Designing an antibody Fv against an Hpt domain-containing protein

The target is an Hpt domain-containing protein from a Xanthomonadales bacterium: MSTDQALLELYFESLANRRGELQRGWDELRTGVGDEATVQRIKNHLHQLAGSAGAYGFAGLGDAARTLELVCADWLGAESAARDDVDRFSRRSQGDFDELDYQLEFVLQRAASA

The starting Fv, numbered sequentially along each of VH and VL, is: VH: EVQLVESGGGLIQPGGSLRLSCAASGFILSLAGMSWVRQAPGKGLEWVSVIWDSGNINYADSVKGRFTISRDNSKNTLYLQMSSLRAEDTAVYYCARLYKGHLRYWGQGTMVTVSS VL: DIQMTQSPFTLSASVGDRVTITCRASQSIDNYLNWYQQKPGKAPKLLIYAANILKSGVPSRFSGSESGTDFTLTISSLQPEDFATYYCQQYYDGTFTFGQGTKVEIK

Predicted structure:
């Protein structure tokens, strides 16, 4: 296996792991179990996705990650009294999360077929 | 980028048969639910058929027994085999990719005209 | 088949108006309802799914709600690009059924 192929496989493994972590964090928000630390953890995953996806040619994934990252950043940056509860935040942001998950599905399907 | 390109439309006489194709790129068609939706000129949308990622198939009552949805995974292509065509089957036929119960990406359609 | 009764069939409105479009399902469909927008000569575009989830990139002036078997699409302040035909669509029983559509026209 070439060095470039090994790096690409590690990237796909990291995406699969991030998809799992993102879904778990989002489920915590949807059920009201999560908190500010949950949103921060999700944002950190999205920041890394947005920073790397373009380099691998996955512009749609990068754009979806950046969109949801900004939504999380806005929530984290708001005064505590002005913040929605995490379950309400997740409901109004569900469309952005679903787009991200859709883009992750696309990329991971290509990895499986290679 | 996801692309869906329908083809195979045209003019056909009543009672005839026609096969529509929907070539998919940017995703693996066999791992996605896919649907055909049609629209008669100046009319609303009418669902025709769906094939789920599980392989389960459903048809609208208006086409049951006359139309068959299928896919060829080696060509990444969805098909609609239409038989016993009627004037009321005249429509633009769209293929669409399903995601969590909604038709998220649509092709631009292919026109089928059934006329004597 | 589950039938979707959409009203009105045609609606005349001005830019800035609040627009409301209703679909009624012939039976309970939970929240398994989508809304699509279609402009002439173009394929439909998804706006809202699961009754009230806005697709990413759709403006926040669009919203969906439900009450029993009645579903509502609302445009809070109509914009010039919103003049189009709107369709509801159920996906409850493994089939899909569209409403007949509502054409929103400029007054």
């Amino acid at each position: 296996m070439s060095t470039d192929q090994a790096l690409l496989e590690l990237y796909f493994e990291s995406l699969a792991n991030r998809r799992g972590e993102l879904q778990r964090g989002w489920d915590e928000l949807r059920t009201g179990v999560g908190d500010e630390a949950t949103v921060q953890r999700i944002k950190n995953h999205l920041h890394q996705l947005a920073g790397s996806a373009g380099a691998y040619g996955f512009a749609g994934l990068g754009d979806a990650a950046r969109t949801l990252e900004l939504v999380c950043a806005d929530w984290l940056g708001a005064e505590s009294a002005a913040r929605d509860d995490v379950d309400r935040f997740s409901r109004r942001s569900q469309g952005d999360f679903d787009e991200l998950d859709y883009q992750l599905e696309f990329v991971l399907q290509r990895a499986a077929s290679a | 980028e996801v692309q869906l390109v329908e083809s195979g439309g045209g003019l056909i006489q009543p009672g005839g048969s026609l096969r529509l194709s929907c070539a998919a790129s940017g995703f693996i068609l066999s791992l996605a639910g896919m649907s055909w939706v049609r629209q008669a000129p100046g009319k609303g949308l009418e669902w025709v058929s769906v094939i789920w990622d599980s392989g389960n198939i459903n048809y609208a009552d208006s086409v049951k027994g006359r139309f068959t949805i299928s896919r060829d995974n080696s060509k990444n292509t969805l098909y609609l085999q239409m038989s016993s065509l009627r004037a009321e089957d005249t429509a633009v036929y769209y293929c669409a990719r399903l995601y969590k119960g909604h038709l998220r990406y649509w092709g631009q359609g292919t026109m089928v005209t059934v006329s004597s | 088949d589950i039938q979707m009764t959409q009203s009105p069939f045609t609606l005349s409105a001005s830019v800035g108006d609040r627009v409301t479009i209703t679909c009624r399902a012939s039976q309970s469909i939970d929240n398994y309802l989508n809304w699509y927008q279609q402009k002439p000569g173009k394929a439909p575009k998804l706006l809202i799914y699961a009754a009230n989830i806005l697709k990413s990139g759709v403006p926040s002036r669009f919203s969906g709600s439900e009450s029993g078997t009645d579903f509502t699409l609302t445009i809070s302040s109509l914009q010039p690009e919103d003049f189009a035909t709107y369709y509801c669509q159920q996906y409850y029983d493994g089939t899909f059924t569209f409403g007949q559509g509502t054409k929103v026209e400029i007054k």

All structures and binding effects here are computed predictions, and none has been measured.

The first candidate, VH F27Y/Y105T, comes out ahead of the starting design in predicted affinity. In CDR-H1, either ring at VH 27 rests on target F106. In CDR-H3, the small threonine replaces packing against target Y102 with a hydrogen bond. VH L31 and R97 gain hydrogen bonds to target Q109, while VH Y99 loses one to the backbone of target D98 and settles against target E105. Neither edit can be credited alone, and the pair becomes the baseline.

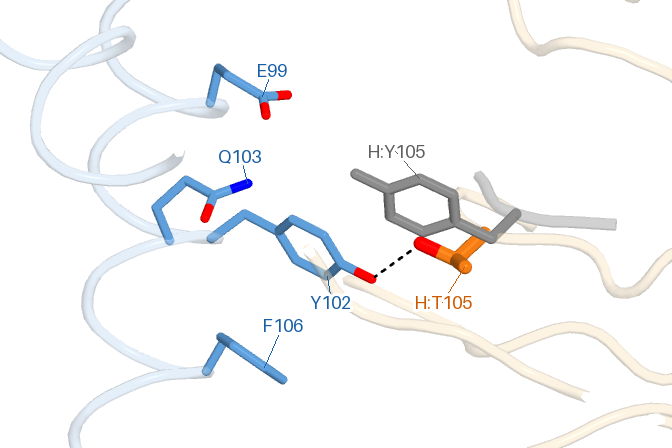
VH Y105T near target E99, Y102 and F106, with the old side chain gray, the new one orange and target residues blue. Throughout, dashed lines are the polar contacts of just the one model drawn; only those that persist from model to model count as bonds in the text.

The VH G26Y/I28S variant is predicted to bind far worse and has no reliable pose. VH G26 only grazes target F106 and R110, while VH I28 lies against target A112 and S113. Tyrosine may crowd the loop, or serine may leave too little nonpolar surface.

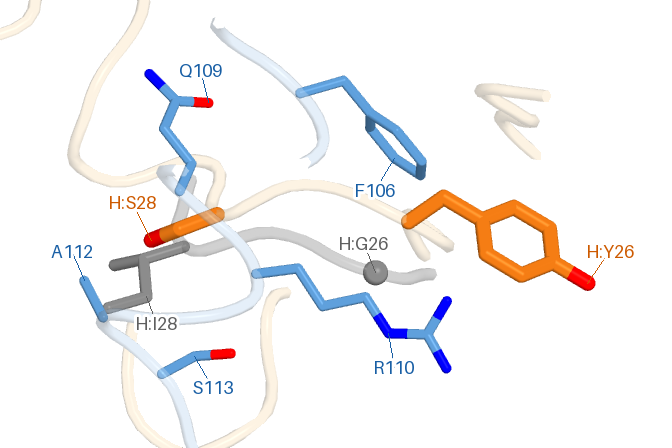
VH G26Y/I28S laid onto the baseline pose, near target F106, A112 and S113.

For VH R104E with VL Y49F, the computation gives much weaker binding and no dependable placement. The arginine forms a salt bridge with target E99, which glutamate would probably repel. Phenylalanine lacks the hydroxyl with which framework residue VL Y49 bonds to target D98.

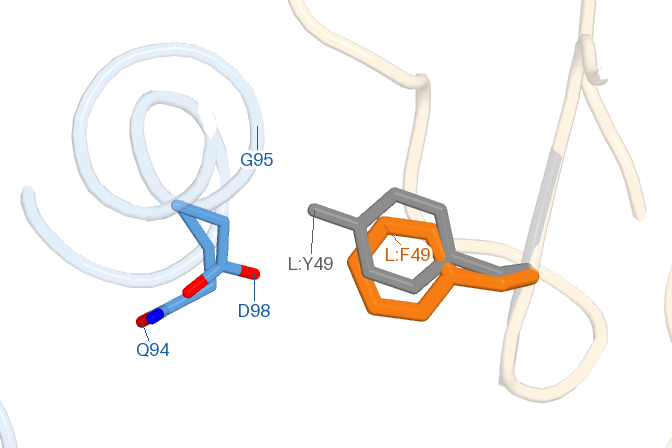
VL Y49F laid onto the baseline pose, near target G95 and D98.

Computationally, VH R104I compares very unfavorably with the baseline, and its pose is uncertain. Arginine both pairs with target E99 and leans on target Y102. Isoleucine is shorter and cannot donate a side-chain hydrogen bond, so nonpolar bulk alone seems insufficient.

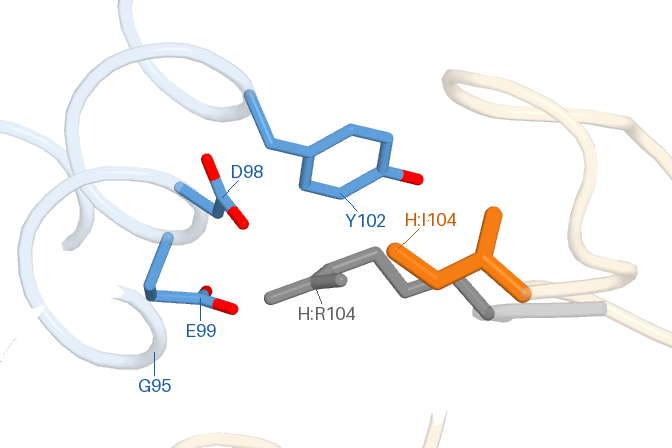
VH R104I near target E99 and Y102.

With VH R104G and VL Y49F/S56G, predicted affinity is far lower and no trustworthy pose emerges. The edits remove groups that engage target E99, D98 and D96, the last through the serine in CDR-L2. This acidic patch probably needs polar partners, though the three losses cannot be separated.

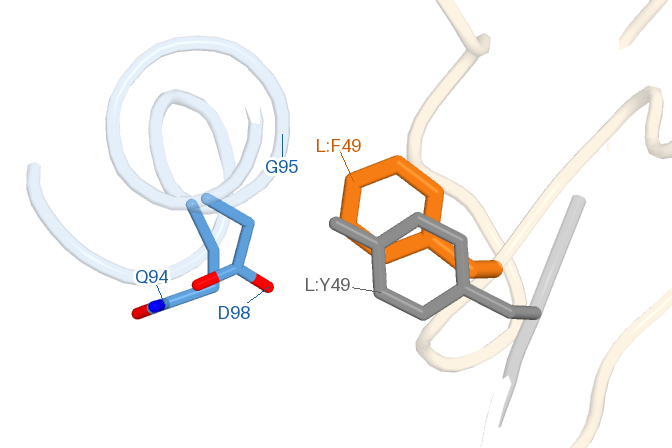
VL Y49F near target Q94, G95 and D98.

When VH L31W and VL Y49R modify the binder, its predicted affinity falls. Tryptophan covers target Q109 and A112 but loses the backbone hydrogen bond to Q109. Arginine exchanges the tyrosine's packing and hydrogen bond for a salt bridge with target D98, which VH K100 also joins, while VL K55 loses its bridge to target E99. The new charge pairs apparently do not repay the losses.

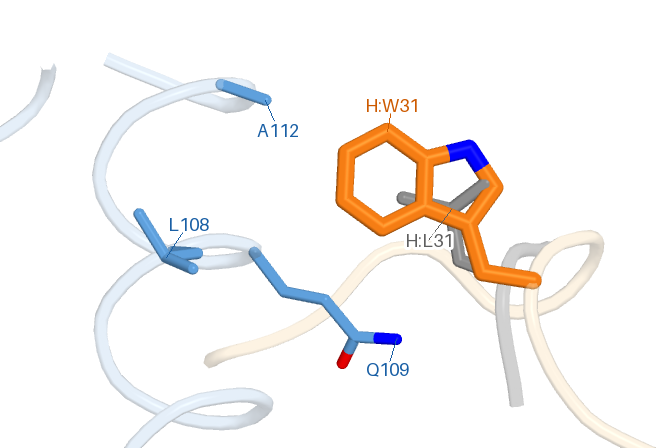
VH L31W near target L108, Q109 and A112.

The predicted affinity of VH L31F/Y99R comes out far behind the baseline, without a credible pose. VH L31 contacts target Q109, and VH Y99 lies across target D98, D101, Y102 and E105, hydrogen bonding to D101. Arginine complements those acids in charge but may be a poor replacement for the ring; the bulkier VH F31 could also be responsible.

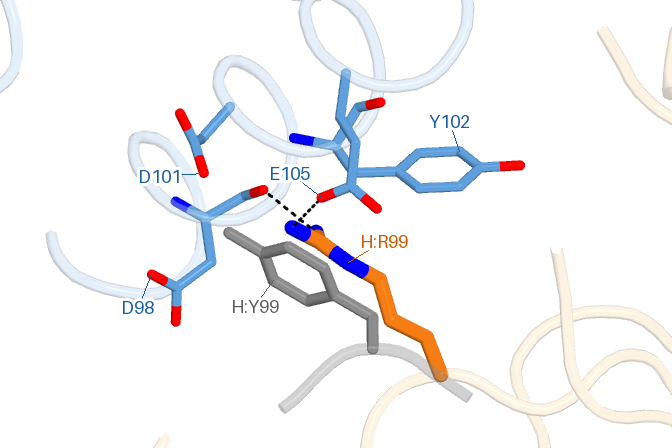
VH Y99R near target D98, D101, Y102 and E105.

The VH R104W variant is expected to bind the target better. The salt bridge with target E99 becomes a hydrogen bond, and the indole packs against target D98 as well as Y102. Tryptophan and arginine both offer a long, flat side chain with a hydrogen-bond donor, which may explain why they suit a site where isoleucine does not. The edit joins the baseline.

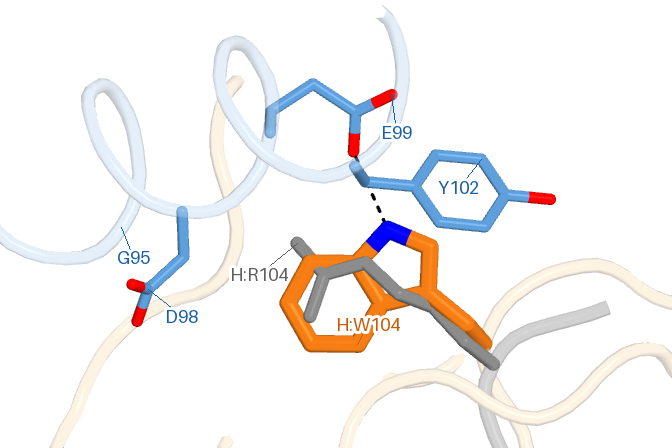
VH R104W near target D98, E99 and Y102.

Computed binding for VH A32E/R97L is essentially unaltered. Glutamate makes no lasting contact where alanine brushed target Q109. Leucine gives up the arginine's hydrogen bond to Q109 but still packs against target Y102, suggesting that the packing matters more. The baseline is retained.

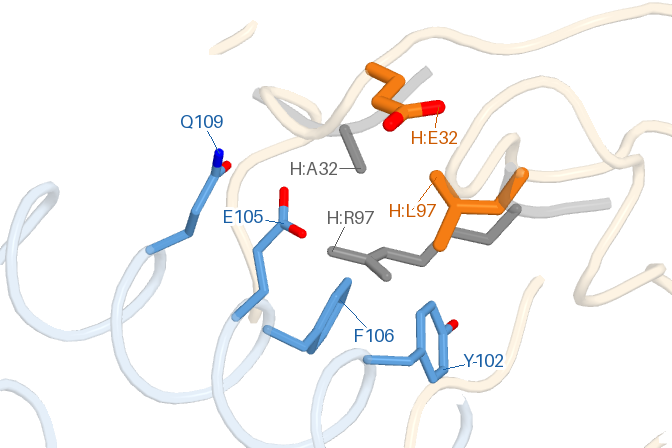
VH A32E/R97L near target Y102, E105 and Q109.

In the model, VL Y49F/I53N binds much less favorably than the baseline. Phenylalanine sits against target G95 and D98 but cannot hydrogen bond to the aspartate, and asparagine keeps the contact with target Q94. The missing hydroxyl is a likely cause, although a polar residue at VL 53 may contribute.

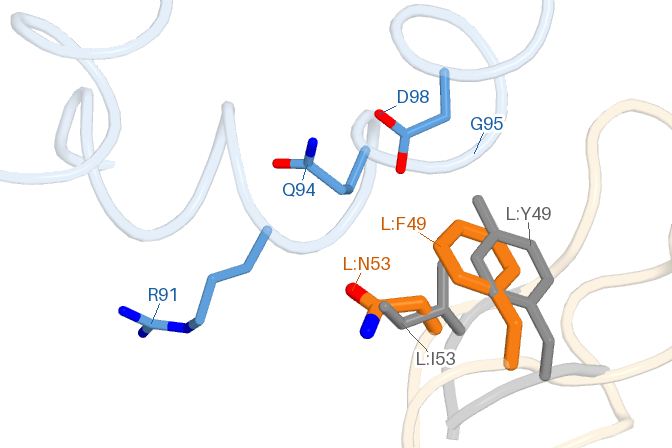
VL Y49F/I53N near target Q94, G95 and D98.

For VH W104R with VL K55Q, predicted affinity is far lower. Arginine regains its salt bridge with target E99 but loses the indole's packing on target D98, while glutamine reduces the lysine's bridge with E99 to a hydrogen bond. New bonds from VH Y99 and K100 to target D98 do not appear to compensate.

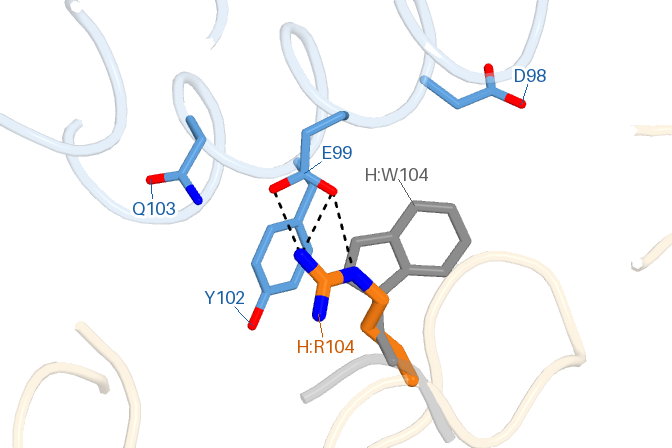
VH W104R near target D98, E99 and Y102.

With VH Y27F and VL Y32K/I53V, the binder's predicted affinity rises. The restored phenylalanine still meets target F106, valine still meets target Q94, and VL 32 in CDR-L1 has no persistent contact before or after. The contacts do not explain the gain. All three edits enter the baseline.

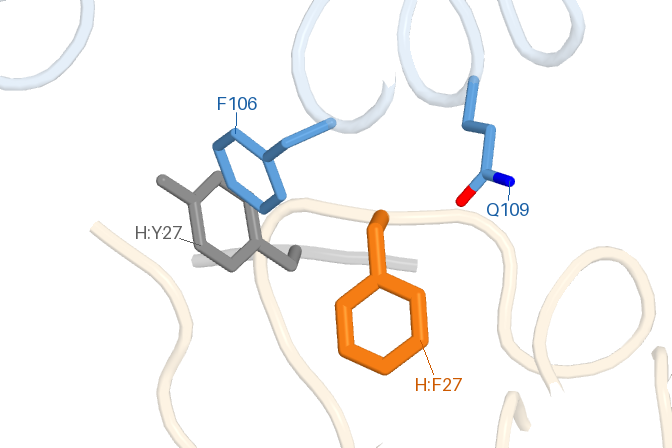
VH Y27F near target F106 and Q109, with the old binder laid onto the new pose.

The candidate with VH A32S and VL L54P comes out far behind in computed affinity. Old and new residues alike only skim the target, at Q109 and G95 respectively, and VH R97 even gains a hydrogen bond to target Y102. The contacts leave the drop unexplained, though proline might distort CDR-L2.

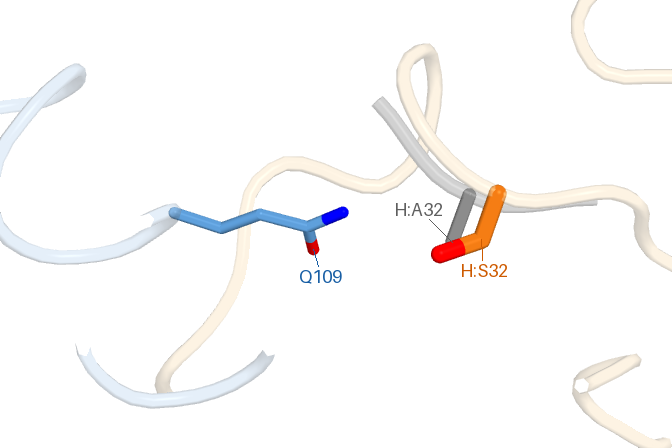
VH A32S near target Q109.

The variant with VH Y99W/T105R and VL V53A is predicted to bind far worse. Arginine gains a salt bridge with target E99 and packs against target Y102. However, tryptophan loses the hydrogen bond to target D101 and the contact with target E105, alanine no longer reaches target Q94, and VH R97 releases target Q109. These losses plausibly outweigh the added bridge.

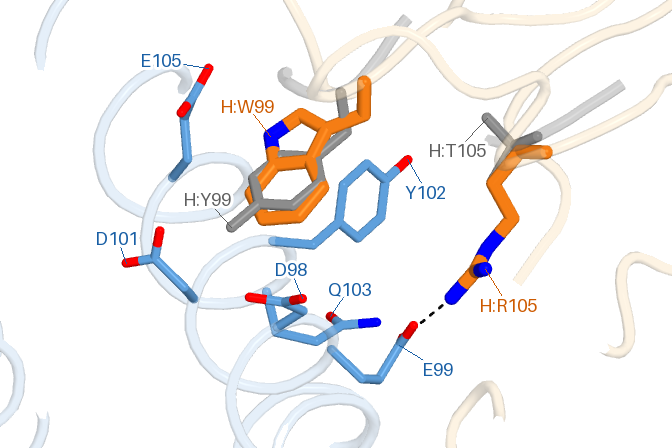
VH Y99W/T105R near target E99, D101, Y102 and E105.

For VH G26Q/R97W, weaker binding is computed. Glutamine makes no stable contact. Tryptophan rests on target Q109 but forfeits the arginine's hydrogen bond there, its salt bridge with target E105 and its packing on target Y102. The tolerated leucine kept that packing, so its loss may be the important one.

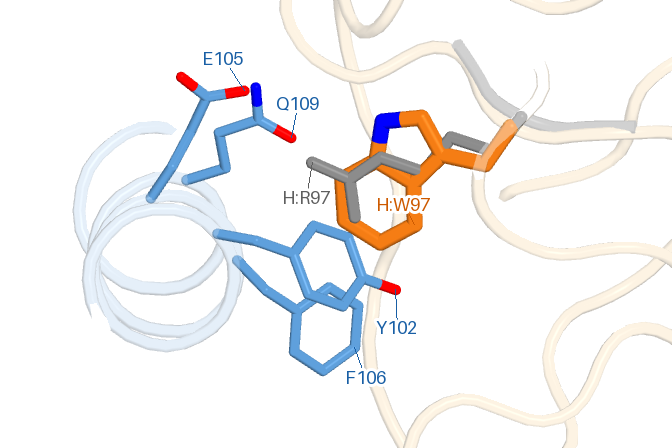
VH R97W near target Y102, E105 and Q109.

Computationally, VH T105Y with VL D93S compares very unfavorably with the baseline, and no convincing pose is found. The threonine now only grazes target Y102, and VL D93 in CDR-L3 has no regular contact. The returning tyrosine might crowd VH W104, but the contacts do not settle the cause.

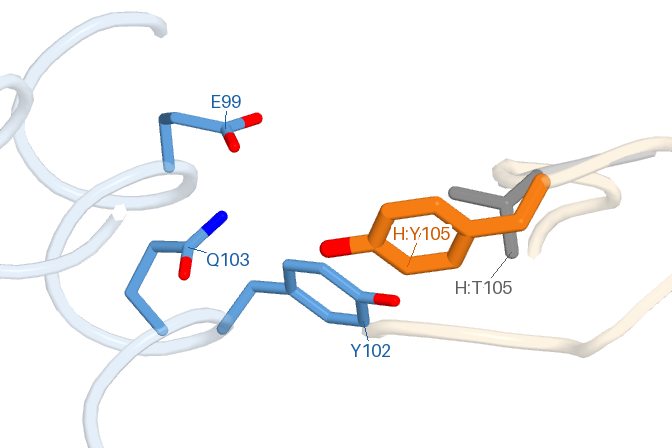
VH T105Y laid onto the baseline pose, near target E99, Y102 and Q103.

For VL Y49L, predicted affinity is lower. Leucine scarcely reaches target D98, where tyrosine both packs and donates a hydrogen bond. This lone edit suggests that the aspartate is best served by a ring and a hydroxyl together.

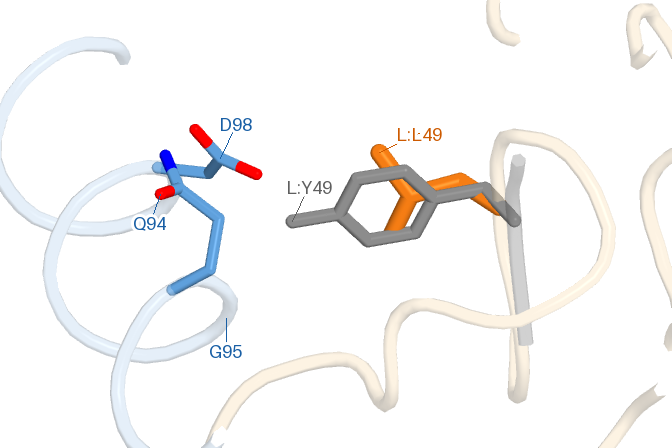
VL Y49L near target Q94, G95 and D98.

With VH G101D/T105K, predicted affinity rises. The lysine packs against target Y102, which threonine only brushed. The new VH aspartate makes no sustained target contact, and VH K100 loses a salt bridge with target D101. Added packing may help, but arginine offered it too in a much poorer candidate, and neither edit is tested alone. Both are carried forward.

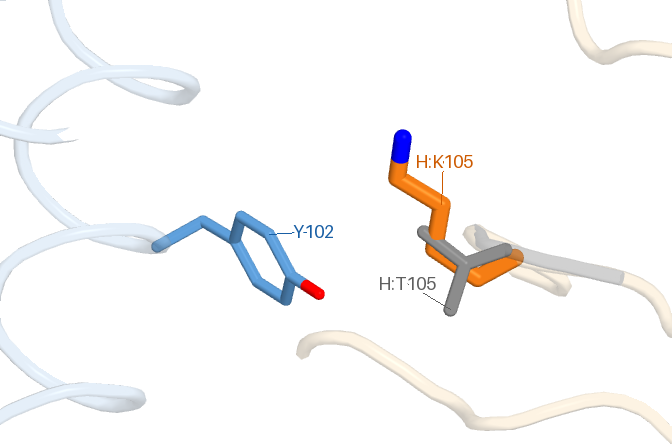
VH T105K near target Y102.

This candidate is the best overall, with a confidently modelled interface and predicted binding far better than at the start. It carries VH G101D/R104W/Y105K and VL Y32K/I53V: VH: EVQLVESGGGLIQPGGSLRLSCAASGFILSLAGMSWVRQAPGKGLEWVSVIWDSGNINYADSVKGRFTISRDNSKNTLYLQMSSLRAEDTAVYYCARLYKDHLWKWGQGTMVTVSS VL: DIQMTQSPFTLSASVGDRVTITCRASQSIDNKLNWYQQKPGKAPKLLIYAANVLKSGVPSRFSGSESGTDFTLTISSLQPEDFATYYCQQYYDGTFTFGQGTKVEIK

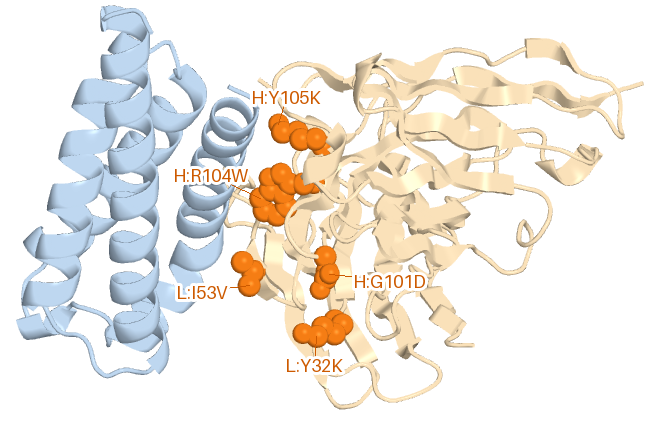
The final complex, with the target pale blue, the binder pale orange and side chains that differ from the start as orange spheres.

The predictions favor a binder that surrounds target Y102 with long or aromatic side chains, here VH R97, Y99, W104 and K105. Tryptophan at VH 104 is the one gain isolated by a single edit, and it holds its packing on target D98 and Y102 in the final model, although its hydrogen bond to E99 is absent. VH 97 appears to accept arginine or leucine, both of which reach target Y102.

On the acidic patch, the predictions favor tyrosines at VL 49 and VH 99, bonding to target D98 and D101, with VL K55 opposite target E99 and VL S56 opposite target D96. At the edges, they favor nonpolar contacts: an aromatic ring at VH 27 and VH V2 on target F106, VH I28 and L31 around target Q109, and valine or isoleucine at VL 53 on target Q94.

They disfavor replacing either of those tyrosines and putting isoleucine at VH 104. Acidic or tiny residues at VH 104, larger ones at VH 26 or 31, and proline at VL 54 also fare poorly, though only in combined edits. Extra salt bridges do not reliably improve predicted binding to this acidic surface when packing or hydrogen bonds are lost along the way.